The target was the signal recognition particle 9 kDa protein.

Target sequence: MVNIVSWDEFSKQAEELYLSDPSKARFTMKFREADAAVVLKMTDDAKCLKYLGTTSRDVKRAEKFCSLIMKHMAS

Starting nanobody sequence: EVQLVESGGGLVQPGGSLRLSCAASGFTVSDYIMGWFRQAPGQEREFVAWIWSGVSFTYYSDSAKGRFTISRDNAKNTVYLQMNSLKPEDTGVYFCAKWRIDRDGYITLDSWGQGTQVTVSS

All structures and effects on binding described here were computed, not measured.

The first mutant was L109G, in the binder's CDR3 (residues are numbered sequentially along each chain). L109 rested against M73 and A74 on a target helix. The mutant came out behind the starting design in the prediction, so that design remained the baseline. No reliable binding pose emerged. Glycine has no side chain, and it probably left this small hydrophobic patch uncovered while also loosening the loop.

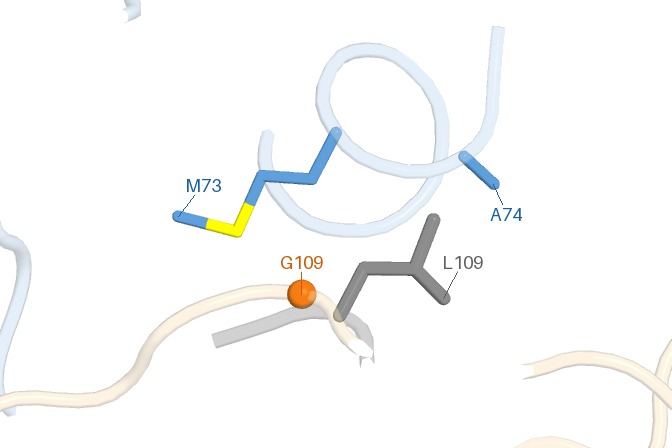
L109G beside target M73 and A74, with the old side chain in gray, the new residue in orange and the target's residues in blue. Only one of the repeated predictions is pictured each time, with dashes for its possible hydrogen bonds; the text goes by what most predictions agree on, which may be fewer bonds.

Y59H+L109I changed both CDR2's Y59, which lay against target K64 and S67, and the leucine covering target M73 and A74. The prediction put this pair behind the baseline and left its placement uncertain. Histidine offers less surface than tyrosine, and isoleucine is shaped differently from leucine, so either mutation could have disturbed the fit along the helix.

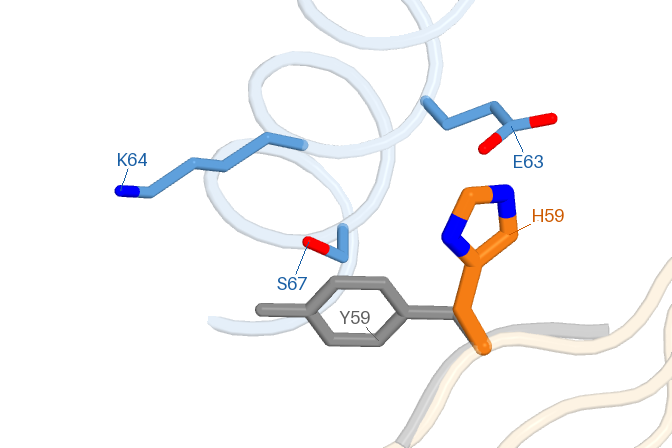
Y59H, overlaid on the earlier design's pose, with target E63, K64 and S67.

F57Y added a hydroxyl to a CDR2 ring that touched target F31, V59 and E63. This mutant came out behind in the prediction, with no pose dependable enough to read contacts from. One possibility is that the longer ring system was awkward to accommodate where the target's strand met its helix.

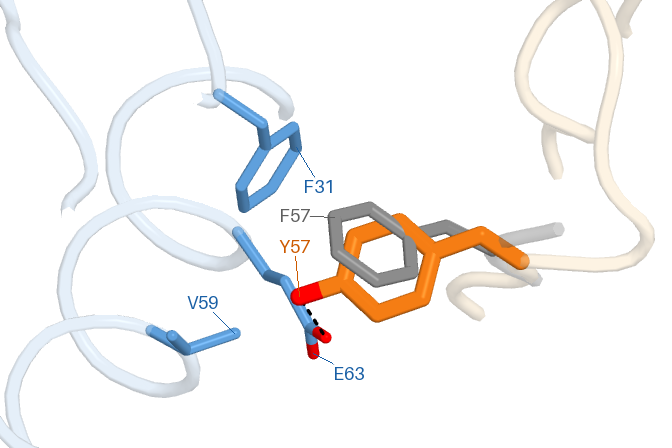
F57Y among target residues F31, V59 and E63.

L109I was then tried alone, again replacing the leucine on target M73 and A74. It fell behind the baseline in the prediction and could not be placed with confidence. Isoleucine is about as hydrophobic as leucine but branches closer to the backbone, which suggests that shape mattered here as well as greasiness. The result also showed that L109I could cause a setback without Y59H, whose own effect remained unknown.

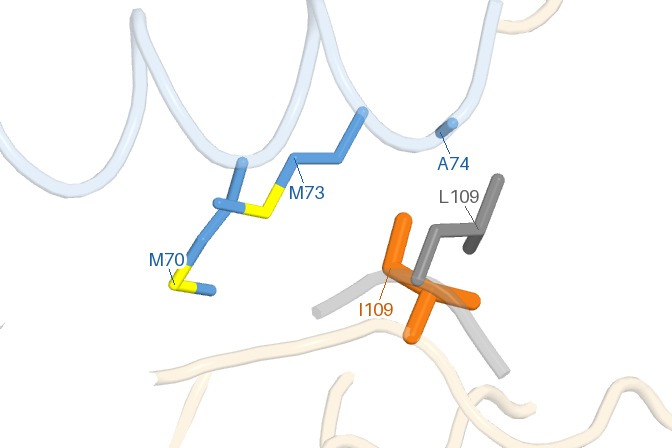
L109I next to target M70, M73 and A74.

W52M+W99F exchanged two binder tryptophans: W52 in CDR2, which contacted target M29, and W99 in CDR3, which contacted target M70. In the prediction, the double mutant came out behind. Its binding geometry was unresolved. A broad indole ring makes a good partner for a flexible methionine, so the smaller replacements may have given up useful surface, though neither could be singled out.

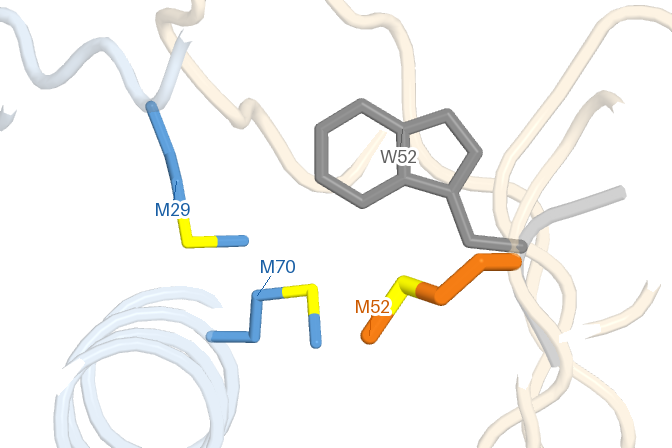
W52M, superimposed on the earlier design's pose, with target M29 and M70.

F57E put a carboxylate in place of the ring that met target F31, V59 and E63. The mutant trailed the baseline in the prediction and yielded no trustworthy pose. Glutamate would plausibly cover F31 less well, and it would bring a negative charge close to the target's own E63.

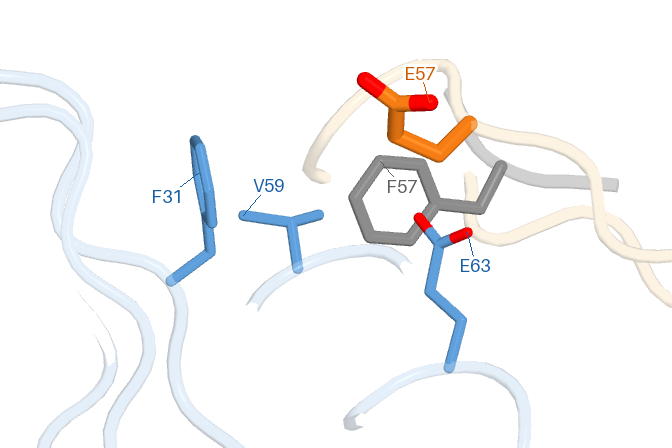
F57E with target F31, V59 and E63.

F57L replaced the same ring, still against target F31, V59 and E63, with a branched aliphatic side chain. It came out ahead in the prediction and became the baseline. L57 kept the contacts with F31 and E63 but no longer reached V59. A smaller nonpolar group may simply have fitted more comfortably; evidently, the position did not require an aromatic ring.

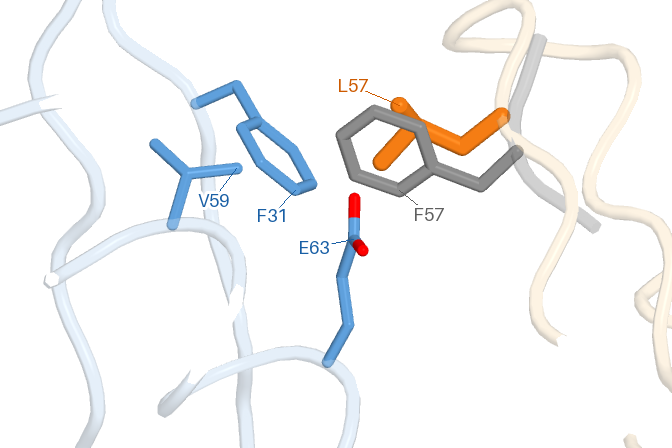
F57L alongside target F31, V59 and E63.

On this L57 baseline, T108I altered a CDR3 threonine that only grazed target M73. The prediction came out about level, and the mutation was not kept. I108 was just as peripheral to M73, so its added hydrophobic surface probably had little to cover. A salt bridge appeared elsewhere, between binder framework residue E44 and target K71, without bringing a net advantage.

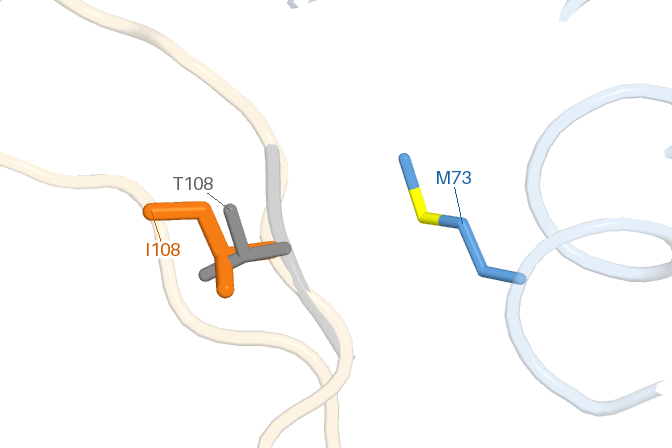
T108I near target M73.

V55G+L57Y changed two CDR2 residues that leaned on target F31, with L57 also touching target E63. Together they came out behind in the prediction. G55 made no consistent contact, while Y57 lay against target F31 and E33 and hydrogen-bonded to the latter. Binder W52 picked up F31, but binder I33 and I107 both lost target M70. The new hydrogen bond apparently did not offset the other changes. Tyrosine had already fared poorly at 57, although the glycine could have contributed here too.

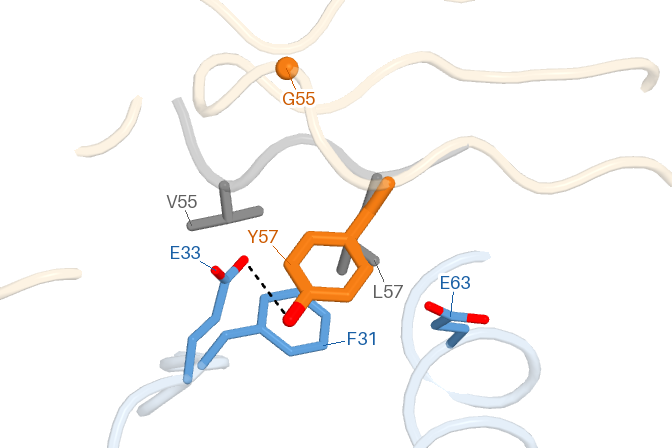
V55G+L57Y with target F31, E33 and E63.

In L57F+Y59F+G105Y, the residues replaced were L57, on target F31 and E63; Y59, on target E63, K64 and S67; and CDR3's G105, which skimmed target F27, T28 and K30. This mutant came out far behind in the prediction, without a credible pose. It undid the helpful F57L, removed a hydroxyl at 59 and introduced a large ring close to the target's strand. Crowding at 105 was a plausible contributor, but the effects could not be separated.

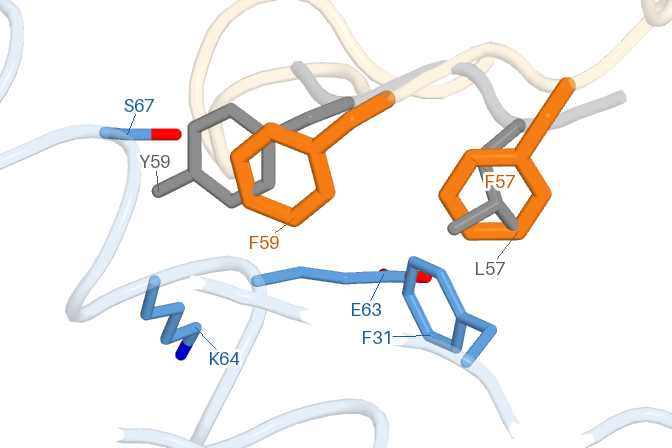
L57F+Y59F with target F31, E63, K64 and S67.

I33W+W50M+Y106W involved every CDR. Binder I33 touched target M70, while W50 touched target E63 and M70 and hydrogen-bonded to S67. Binder Y106 spread over target R26, F27, T28, K41 and T43. The prediction placed the mutant far behind the baseline and gave no clear arrangement for the complex. The new tryptophans may have been too bulky, or methionine may have been a poor substitute for the flat surface and hydrogen bond of W50.

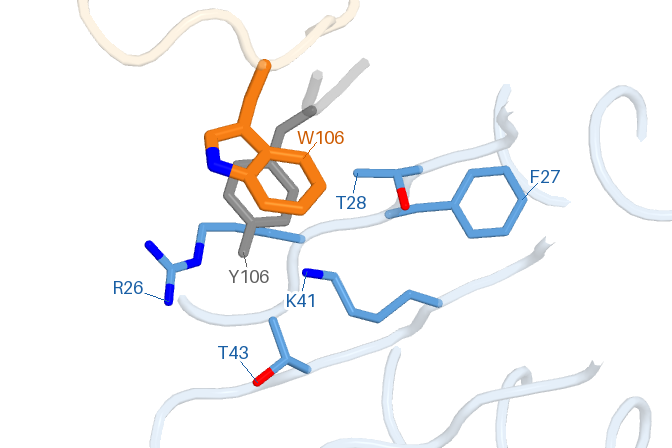
Y106W, laid over the earlier design's pose, with target R26, F27, T28, K41 and T43.

G105A added a methyl group to the glycine that brushed target F27, T28 and K30. The mutant came out behind in the prediction. A105 settled against T28 and binder W52 gained target F31, while binder Y106 lost target T43. Even a small side chain may have nudged the loop away from its preferred position on the strand, or restricted a backbone shape that glycine allowed.

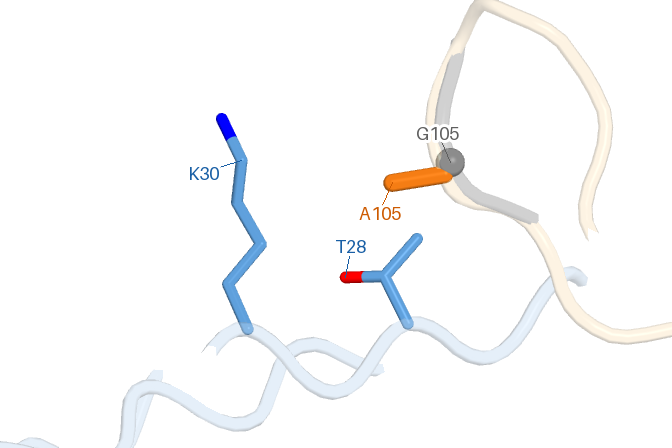
G105A beside target T28 and K30.

L57R+Y106Q replaced the leucine on target F31 and E63, along with the tyrosine spanning target R26, F27, T28, K41 and T43. The pair came out ahead in the prediction, and both mutations entered the baseline. R57 still lay against F31 and now formed a salt bridge with E63. Q106 retained only R26, but its neighbor G105 gained a backbone-to-backbone hydrogen bond with target M29. Binder W52 also reached F31, while binder I33 and I107 lost target M70.

Arginine seemed well suited to this site, since its hydrocarbon stem can cover a ring while its charged tip meets a carboxylate. The smaller residue at 106 may also have let CDR3 pair more closely with the target's strand. Neither mutation was tested alone, so the gain belonged to the pair.

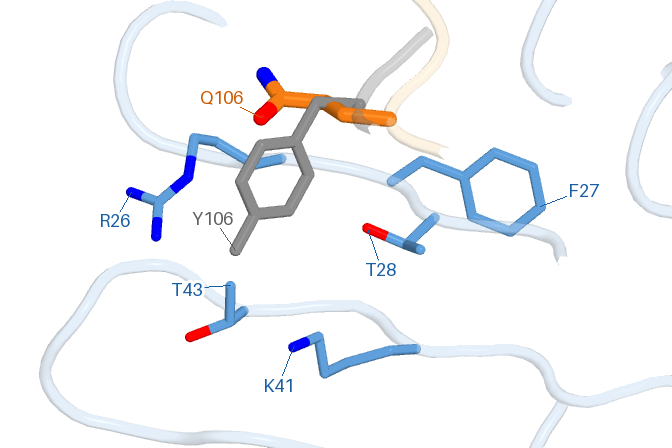
Y106Q with target R26, F27, T28, K41 and T43.

V55T+W99Y+Q106F followed, at positions where V55 touched target F31, W99 touched target M70 and Q106 touched target R26. The prediction put this mutant ahead, making it the new baseline. T55 had no lasting contact with the target. Y99 lay against target M70 and M73 and hydrogen-bonded to the M70 backbone, and F106 covered target R26 and T28. Elsewhere, binder W52 gained target C66, binder W50 traded its hydrogen bond to target S67 for a packing contact, and binder R45 lost a hydrogen bond to the backbone of target A74.

Tyrosine at 99 plausibly helped by combining a ring for the methionines with a polar anchor, and phenylalanine at 106 may have restored some coverage of the strand. The share of each mutation, including V55T, remained unknown.

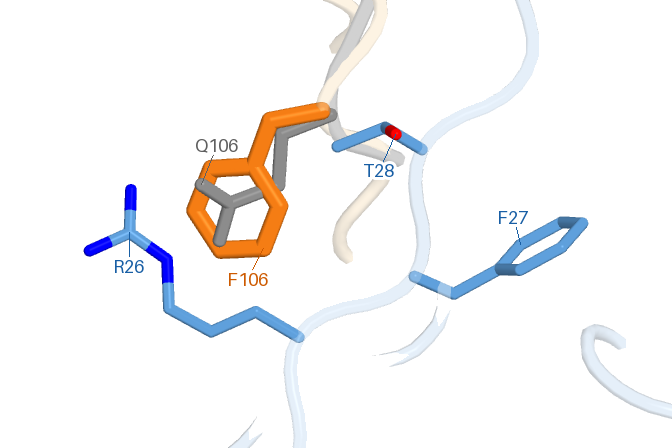
Q106F next to target R26, F27 and T28.

W50Y+R57D+G105S acted on both CDR2 and CDR3. In the baseline, W50 contacted target E63, S67 and M70; R57 rested on target F31 and by now formed salt bridges with both E33 and E63; and G105 shared a backbone hydrogen bond with target M29. The mutant landed far behind in the prediction, with no settled pose. Aspartate between the target's glutamates would be expected to turn attraction into repulsion, although the smaller ring at 50 and the added side chain at 105 could also have hurt.

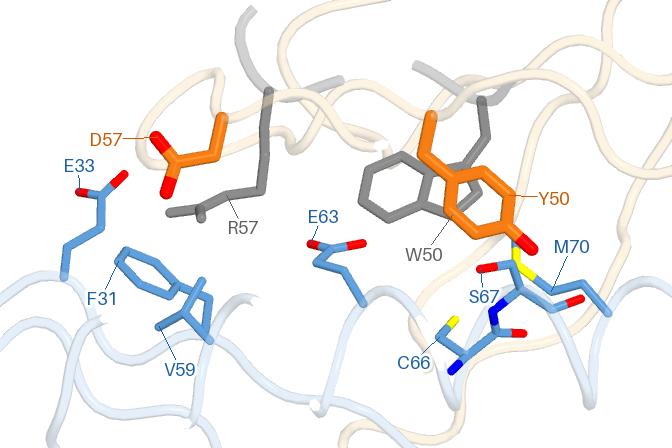
W50Y+R57D with target F31, E33, V59, E63, C66, S67 and M70.

R57G+L109E replaced the arginine that engaged target F31, E33 and E63 and the leucine over target M73 and A74. It came out far behind in the prediction, and its position on the target was uncertain. Glycine could supply neither packing nor salt bridges, while glutamate brought a charge to a nonpolar patch. Separate parts of the interface were therefore probably compromised at once.

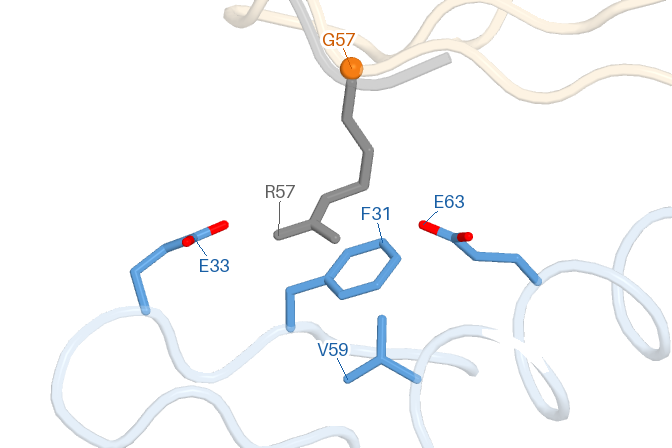
R57G, overlaid on the earlier design's pose, with target F31, E33, V59 and E63.

Y99F+D104I changed the tyrosine that contacted target M70 and M73 and bonded to the M70 backbone, together with a CDR3 aspartate in only glancing contact with target T28 and K30. In the prediction, this pair fell far behind the baseline. F99 still touched both methionines but lacked the hydrogen bond, I104 stayed as marginal as the aspartate had been, and binder I33 regained M70. Loss of the hydroxyl was the most visible explanation. However, a hydrophobic, branched residue at 104 might also have disturbed the loop in ways that the contacts did not reveal.

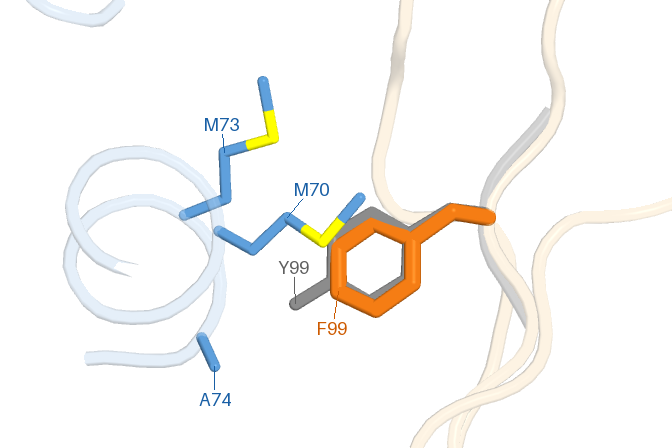
Y99F beside target M70, M73 and A74.

The best design overall was the baseline established by V55T+W99Y+Q106F. Relative to the starting nanobody it carried V55T+F57R+W99Y+Y106F, and it came out far ahead of that design in the prediction, with a confidently modelled interface.

Final sequence: EVQLVESGGGLVQPGGSLRLSCAASGFTVSDYIMGWFRQAPGQEREFVAWIWSGTSRTYYSDSAKGRFTISRDNAKNTVYLQMNSLKPEDTGVYFCAKYRIDRDGFITLDSWGQGTQVTVSS

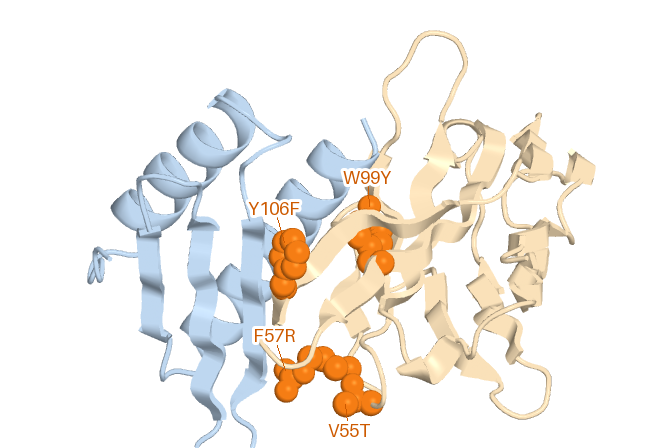
The whole final complex, with the target in pale blue, the binder in pale orange and the side chains that differ from the start as orange spheres.

Taken together, the predictions favored a binder that covered the target's helix with aromatic and aliphatic side chains while pairing its CDR3 backbone with the neighboring strand. Along the helix, binder F37, F47, W50 and Y59 covered the stretch from target E63 to A74, and binder E44 formed a salt bridge with target K71. Leucine was preferred at binder position 109, over target M73 and A74. At 99, the best design had a tyrosine able both to pack and to hydrogen-bond to the backbone of target M70.

Between helix and strand, binder W52 contacted target M29, F31 and C66. Binder position 57 did best with a nonaromatic side chain that could still cover F31: leucine improved on phenylalanine, and the leading combinations had arginine, complementing target E33 and E63. Along the strand, the backbones of binder R103, G105 and I107 hydrogen-bonded to target K30, M29 and F27, respectively, with binder F106 lying on target R26 and T28.

Single mutations argued against glycine or isoleucine at 109, glutamate or tyrosine at 57, and even alanine in place of G105. With less certainty, because the evidence came from combined mutations, the predictions also discouraged putting a negative charge at 109, shrinking W50 or W52, and removing the hydroxyl of Y99.